# Designing a nanobody against an anti-sigma B factor antagonist

The target was an anti-sigma B factor antagonist from Gammaproteobacteria.

Target sequence: MNEINNDREVMSFEGDMTIYTAESIKQDLFSEISKKKHIDVDLSDVSEFDTAGFQALIFGKKYASDSGIELRICGASEAVSEVFQLYGMSDVLESHHES

Starting nanobody, numbered sequentially along the chain: QVQLQESGGGLVQPGGSLRLSCAASGRSISGHLMSWFRQAPGKEREFVAVALAGGDLAFYADSVQGRFTVSRDDAKNTVYLQMNSLKPEDTAVYYCAIDNLGSGGKNPDYWGQGTQVTVSA

A model of the two together, with the target as the first chain:
């Protein structure tokens, strides 16, 4: 689905989204979802990404959906894309709109 | 060190069901992303299903969505794959895998030896 994001909140993450930062990332996502705005998450500058980071994003996306909030990933580094591809979820990344 | 042992495979007719189990030993699966992959003859290993830590969140390859259900029992250190409405194209060796969180785990680092599932008329 193609979207124009005029009133959406954009969250950017950089550096590490890993076991050492995942809980903080989850709390940040939860806080933004509680504001009842749709969220675009930009992961283009994430240099380290592991399955803890992956789980934090997926939990956040489900929590948003359960709260009536759309959370989209609007950019992804190669590190992020590799993990999403491994677990068959490349479609979750914005680039899958071209399919 | 962790060891994973799959079981529950076998021969089943199209439309049938099987339930696979994956028993882990050597460390707790609690907190880990647990997954199932499969490899059919002559093909590369492919993703089937993933069960996130915490128990209730799971995702599936498009080819099995709606037919397979992954679940986990962290207290028993075991992961399950319920496979319904099986098709000949589901024939494969099924592998359980655990991520390696404490080592910067981007991919499954530990795999079971696999269990054969054969769906044949």
């Amino acid at each position: 689905m193609n979207e124009i994001n005029n009133d959406r909140e954009v969250m950017s993450f950089e550096g590490d989204m890993t076991i050492y930062t995942a809980e903080s990332i989850k709390q940040d996502l939860f806080s933004e979802i509680s504001k009842k705005k749709h969220i675009d998450v930009d992961l283009s500058d994430v240099s380290e990404f592991d399955t803890a980071g992956f789980q934090a994003l997926i939990f956040g996306k489900k929590y948003a959906s359960d709260s009536g909030i759309e959370l989209r990933i609007c950019g992804a580094s190669e590190a992020v894309s590799e993990v999403f591809q491994l677990y068959g979820m490349s479609d979750v990344l914005e680039s899958h709109h071209e399919s | 060190q962790v060891q994973l042992q799959e079981s529950g495979g076998g021969l089943v007719q199209p439309g049938g069901s099987l339930r696979l189990s994956c028993a882990a030993s050597g460390r707790s699966i609690s907190g880990h992303l647990m997954s199932w992959f499969r490899q059919a003859p002559g093909k590369e290993r492919e993703f089937v299903a993933v069960a996130l830590a915490g128990g209730d969140l799971a995702f599936y390859a498009d080819s099995v969505q709606g037919r397979f259900t992954v679940s986990r029992d962290d207290a028993k250190n075991t992961v399950y794959l319920q496979m319904n409405s099986l098709k000949p194209e589901d024939t494969a060796v099924y592998y359980c895998a655990i991520d390696n969180l404490g080592s910067g785990g981007k991919n499954p680092d530990y795999w079971g030896q696999g269990t054969q599932v054969t769906v044949s008329a």

All structures and binding effects here were computed rather than measured, and they may be mistaken.

## CDR2 and the target's Q55 helix

The first candidate was L52->I/F59->H, both in CDR2. The binder's L52 rested against target Q55 and I58, while its F59 lay against target I58 and M89. The pair was predicted to be tolerated, and the starting design remained the baseline. I52 touched target Q55 and F59, and H59 kept only M89. Both had let go of I58, so those particular contacts seemed dispensable.

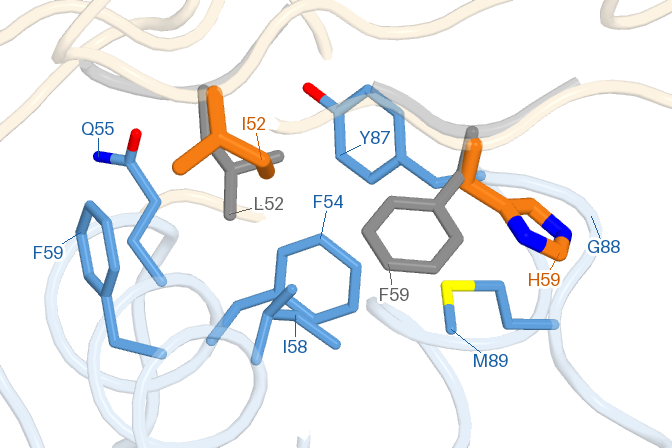
L52->I/F59->H near target Q55, I58, F59 and M89, with old side chains in gray, new ones in orange and target residues in blue. In every panel, a dashed line is a polar contact in that particular model; the description keeps to bonds found in a majority of the models.

## CDR1 and CDR3 around target T51 and D50

In CDR3, D99->W/G105->A replaced an aspartate that hydrogen-bonded to target T51 and a glycine that grazed D50 and T51. This was predicted to be severely damaging, and no reliable complex emerged. Tryptophan is far bulkier than aspartate and cannot accept the same hydrogen bond, which made it the likelier culprit.

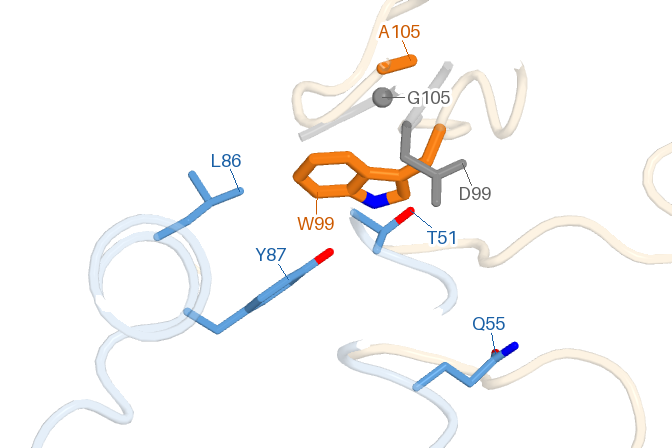
D99->W/G105->A with target T51, Q55, L86 and Y87.

Next came L33->V/G105->T. The binder's L33, in CDR1, nestled among target T51, F54, Q55 and Y87, while G105 had only its faint contacts. The prediction was that these mutations were tolerated, leaving the baseline unchanged. V33 kept Q55 and Y87, and T105 brushed V83. Elsewhere, the binder's G102 gained a backbone hydrogen bond to target D50, and its K106 met E82, perhaps offsetting valine's shorter reach.

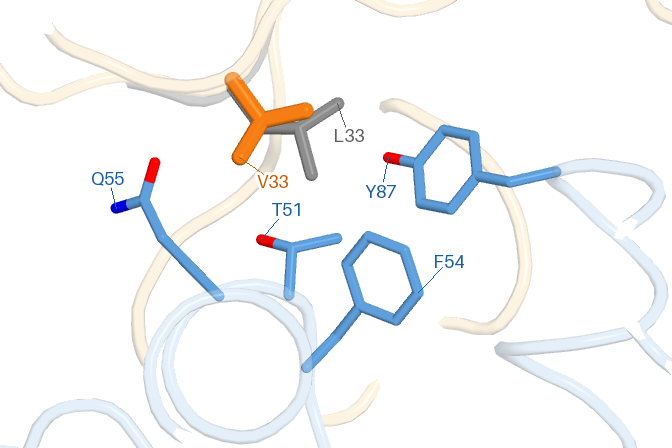
L33->V among target T51, F54, Q55 and Y87.

L101->M/G104->P changed two CDR3 residues: a leucine touching target T51 and A52, and a glycine skimming D50. Predicted to be advantageous, it became the new baseline. M101 reached I19 and A52, and P104 settled against E48 and D50. The G102 bond to D50 and the K106 contact with E82 appeared again, though the previous candidate had shown these were not enough alone. Proline may have steadied the glycine-rich loop, but either mutation could have supplied the gain.

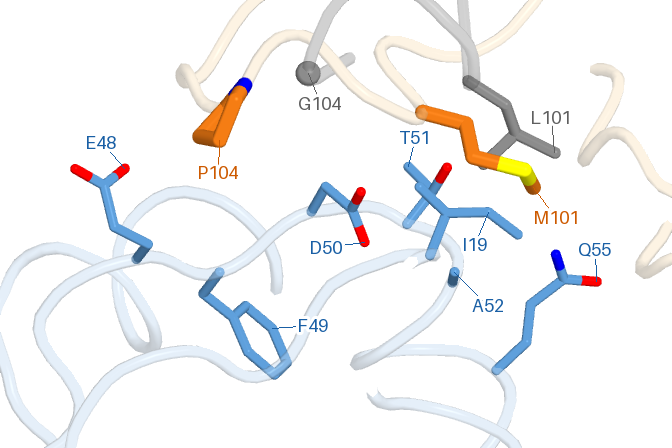
L101->M/G104->P beside target I19, E48, D50 and A52.

## The hydrophobic surface around target I58 and Y87

L52->V/F59->P returned to CDR2, where the binder's L52 now touched target Q55, I58 and F59, and its own F59 still covered I58 and M89. The predicted effect was very damaging, with no trustworthy binding arrangement. Both replacements offered less hydrophobic surface, and proline, lacking a backbone NH, may have disrupted the strand around position 59.

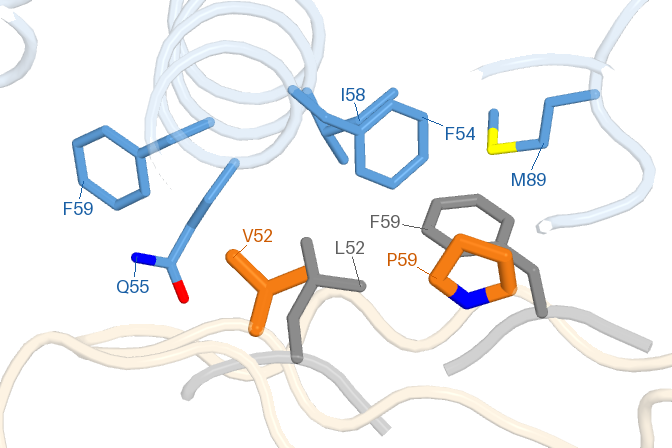
L52->V/F59->P with target F54, Q55, I58, F59 and M89.

F59->V/M101->K swapped the ring on target I58 and M89 for a small branched side chain, and the methionine on I19 and A52 for a charged one. It was predicted to be damaging. V59 kept only M89, and K101 only I19. Binder L33 lost F54, binder S35 lost Y87, and binder D62 came close to the similarly charged target D91. Since H59 had given up I58 harmlessly, that loss alone was an unlikely cause; lysine's charge beside a nonpolar patch may have contributed.

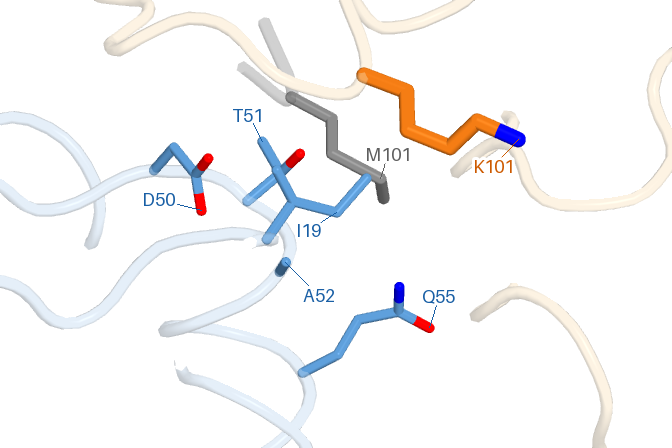
M101->K near target I19, D50 and A52.

L52->I reappeared in L52->I/P104->E, which altered the leucine on target Q55, I58 and F59 and the proline on E48 and D50. This combination was predicted to be damaging. I52 preserved all of leucine's partners, but E104 had no lasting contact, and binder K106 left E82. Isoleucine had been tolerated earlier, so suspicion fell on the glutamate, which the acidic E48 and D50 would be expected to repel.

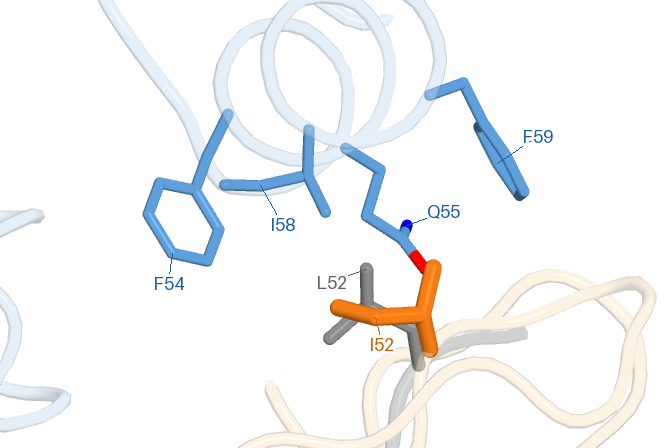
L52->I against target F54, Q55, I58 and F59.

L33->H/L57->D put polar residues in place of two leucines, the first among target T51, F54, Q55 and Y87, the second in CDR2 against target F59 and K62. The calculation predicted a heavily damaging effect and could not place the binder with confidence. Aspartate might in principle pair with K62, but stripping nonpolar cover from both sites probably cost more than that could repay.

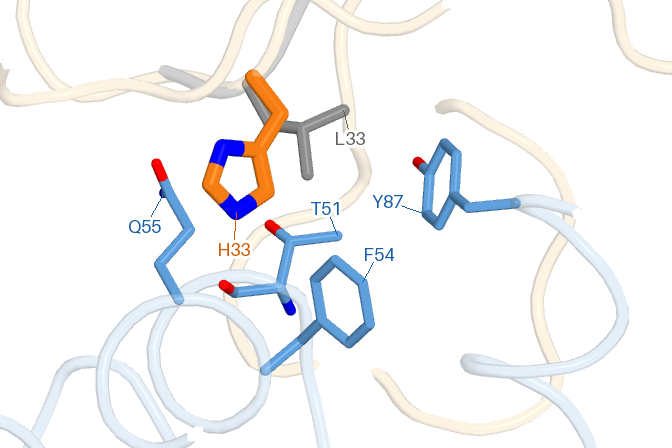
L33->H, laid onto the earlier design's pose, with target T51, F54, Q55 and Y87.

With S35->F/G105->L, two small binder residues grew. S35 sat against target Y87, and G105 lightly touched F49 and V83. The result was predicted to be highly damaging, again without a dependable complex. Position 105 had already accepted threonine, so a plausible explanation was that phenylalanine crowded the space occupied by Y87, although leucine may also have been too large.

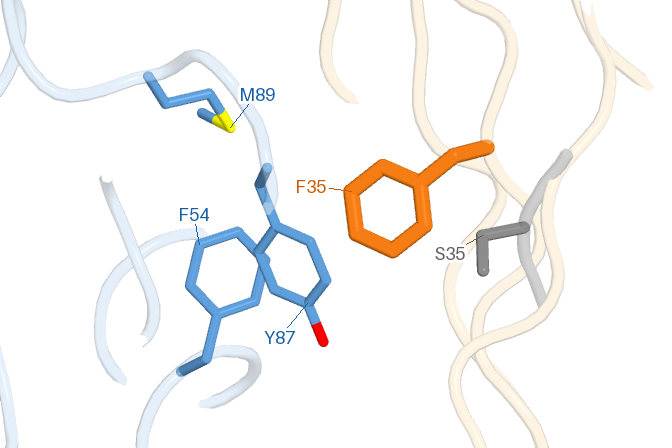
S35->F with target F54, Y87 and M89.

A53->H/F59->I involved a CDR2 alanine whose backbone hydrogen-bonded to target Q55, along with the phenylalanine on I58 and M89. These mutations were predicted to be damaging. H53 kept the backbone bond, and I59 added F54 to the old contacts, while binder S35 lost Y87. The contacts did not clearly explain the decline, though a flat ring may suit position 59 better than a branched side chain.

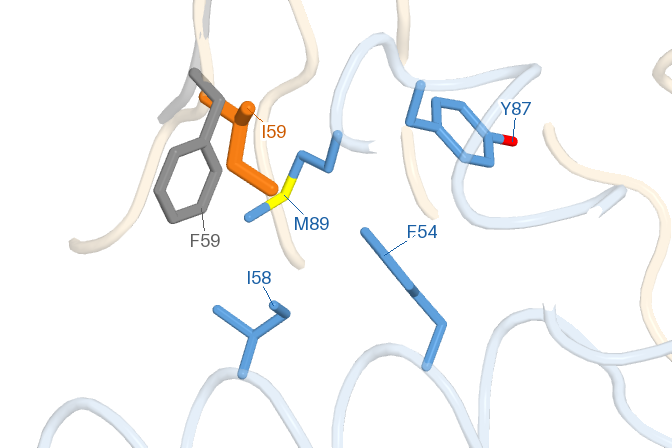
F59->I beside target F54, I58, Y87 and M89.

## The edges of the site, near target K62 and E48

L57->M/P104->L exchanged the leucine on target F59 and K62 and the proline on E48 and D50 for other nonpolar residues. Here too the predicted effect was damaging. M57 kept both partners and added I58, whereas L104 found no stable hold. Because leucine is uncharged, repulsion could not explain this detachment, suggesting that proline's backbone shape mattered.

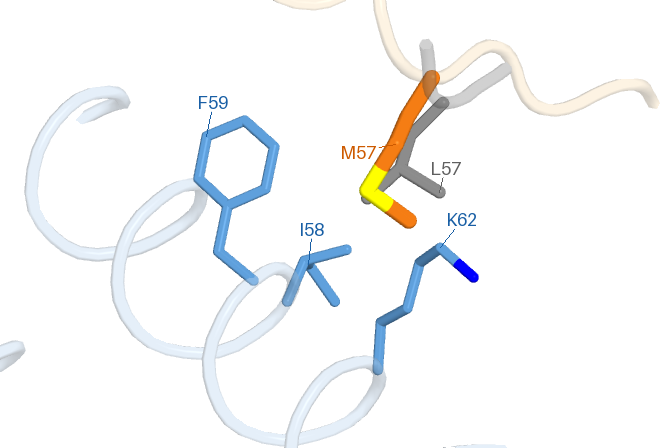
L57->M against target I58, F59 and K62.

In A53->L/N107->R, the mutated residues were the alanine bonded through its backbone to target Q55 and a CDR3 asparagine that just reached L86. The pair was predicted to be strongly damaging. Yet L53 kept the bond and R107 still grazed L86; the only loss was between binder L52 and target F59. So small a change in contacts left the size of the setback unexplained.

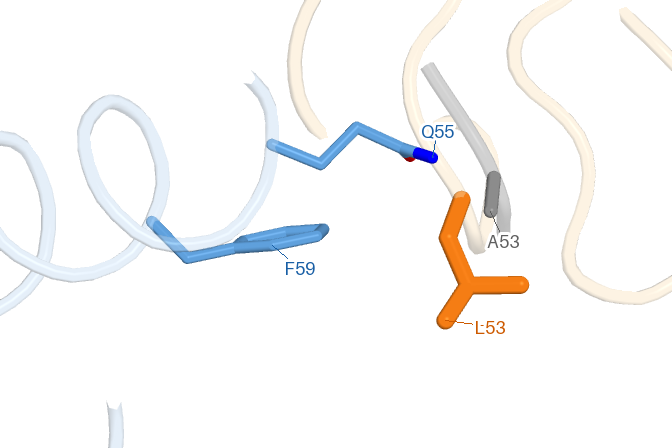
A53->L near target Q55 and F59.

L57->S/M101->F shrank the side chain on target F59 and K62 and put a ring in place of the methionine on I19 and A52. It was predicted to be very damaging. S57 retained only F59, F101 kept methionine's partners, and binder K106 lost E82. Serine probably covered too little of the target helix, and the bulky ring may have shifted CDR3.

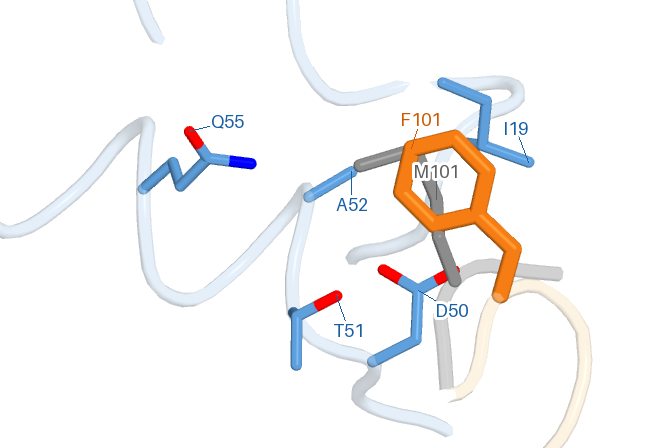
M101->F near target I19, D50, T51 and A52.

P104->F/N107->D then replaced the proline on target E48 and D50 and the asparagine at the edge of L86. The prediction came out as damaging. F104 touched T18 and E48 but not D50, D107 made no persistent contact, and binder S35 lost Y87. Once more, removing proline went with losing its D50 contact, while a charge was probably a poor match for the nonpolar L86.

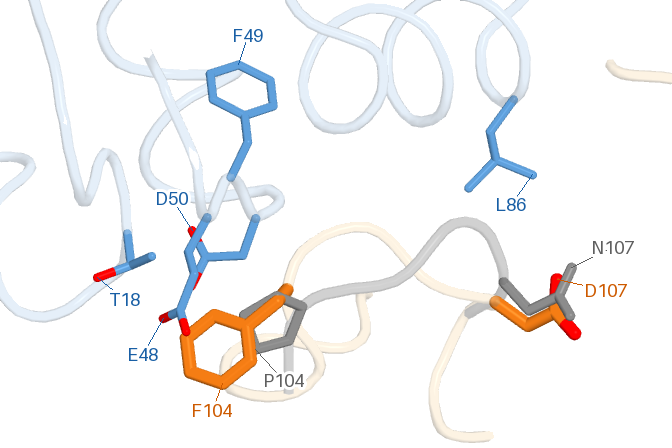
P104->F/N107->D with target T18, E48, D50 and L86.

## CDR2 and CDR3 from target F59 to L86

L52->F/M101->P changed the leucine lying on target Q55, I58 and F59 and the methionine on I19 and A52. This candidate was predicted to be advantageous and took over as the baseline. F52 added F54 to leucine's partners, P101 sat against D50 and A52, and the backbone of binder G31 gained a hydrogen bond to Q55. The gain came despite binder S35 losing Y87 and K106 losing E82. The ring likely filled the hydrophobic surface more fully and proline may have stiffened CDR3, but their contributions could not be separated.

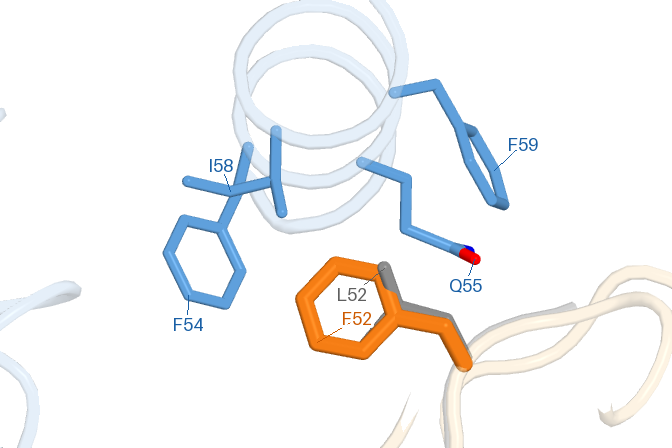
L52->F against target F54, Q55, I58 and F59.

A58->T/N107->P combined a CDR2 position that had no regular contact with the target and the asparagine that by now rested on L86. Together they were predicted to be advantageous, and both were carried into the baseline. T58 remained out of contact, while P107 touched T51 as well as L86. Proline's compact nonpolar ring, next to the binder's existing P108, was the more visible explanation, though an indirect effect of threonine remained possible.

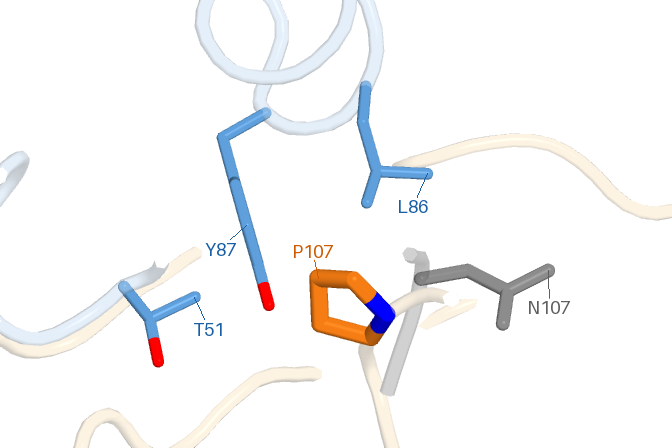
N107->P near target T51, L86 and Y87.

L57->K/P101->T acted on a leucine now touching target I58, F59 and K62, and a proline touching I19, D50 and A52. The predicted outcome was severely damaging, with no credible bound structure. Lysine would have brought a positive charge next to K62, and threonine would have released the backbone constraint in CDR3. Either could have contributed.

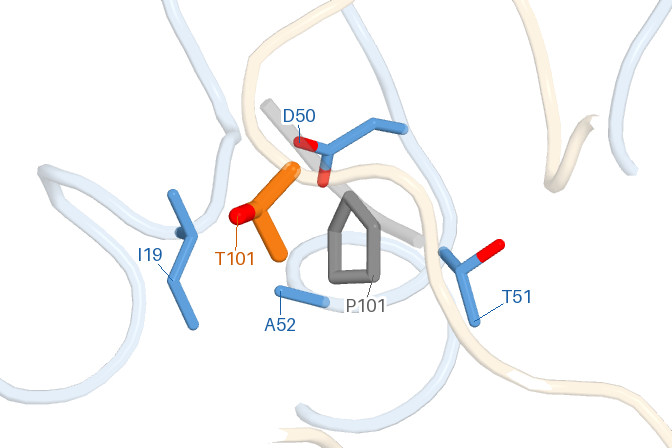
P101->T with target I19, D50, T51 and A52.

L57->Y/G102->R replaced that same leucine and the glycine whose backbone bonded to target D50. It was predicted to be highly damaging, so the baseline stood. Y57 kept I58 and K62 but lost target F59. R102 lost the D50 bond and only brushed I19 and Y20, binder P101 left D50, and binder G31 lost its bond to Q55. Arginine formed no salt bridge with D50, which suggested that the loop needed glycine's small size or backbone freedom more than a complementary charge.

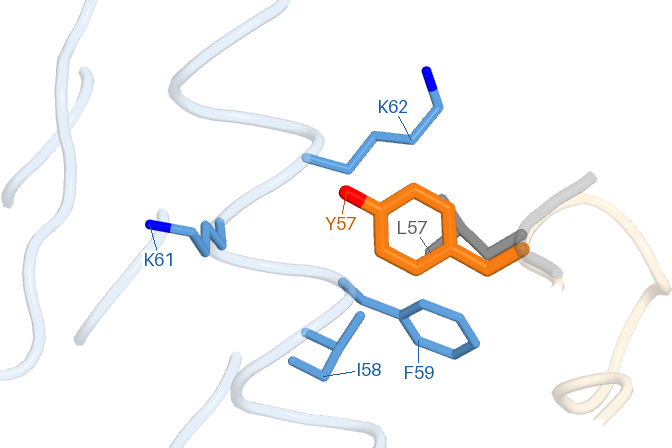
L57->Y beside target I58, F59, K61 and K62.

## What this target wants from a binder

The best design carried L52->F/A58->T/L101->P/G104->P/N107->P. Its modelled interface was confident, and it was predicted to be far better than the starting nanobody.

Final sequence: QVQLQESGGGLVQPGGSLRLSCAASGRSISGHLMSWFRQAPGKEREFVAVAFAGGDLTFYADSVQGRFTVSRDDAKNTVYLQMNSLKPEDTAVYYCAIDNPGSPGKPPDYWGQGTQVTVSA

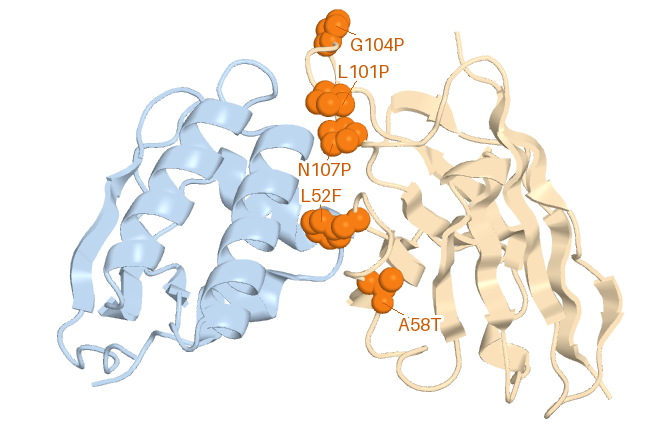
The final complex, with the target in pale blue, the binder in pale orange and side chains that differ from the start as orange spheres.

The predictions favored broad hydrophobic cover over target F54, I58, F59 and M89, supplied by an aromatic residue at binder position 52, leucine at 57 and a ring at 59. Around target L86 and Y87, the binder used L33, a small S35, V50 and the framework residues F37 and F47. Polar anchors completed the modelled interface: binder D99 bonded to T51, the backbones of G31 and A53 to Q55, and the backbone of G102 to D50, while K106 formed a salt bridge with E82.

In CDR3, the predictions favored prolines at 101, 104 and 107, with glycine kept at 102. They disfavored candidates with bulky residues at binder positions 35, 53, 99 or 102, charges at 57, 101, 104 or 107, or any tested replacement for L57 or P104. Because mutations always came in pairs, these preferences remain inferences. Overall, the predictions favored a binder that covers the target's nonpolar helices, keeps its hydrogen bonds and presents a compact, proline-rich CDR3.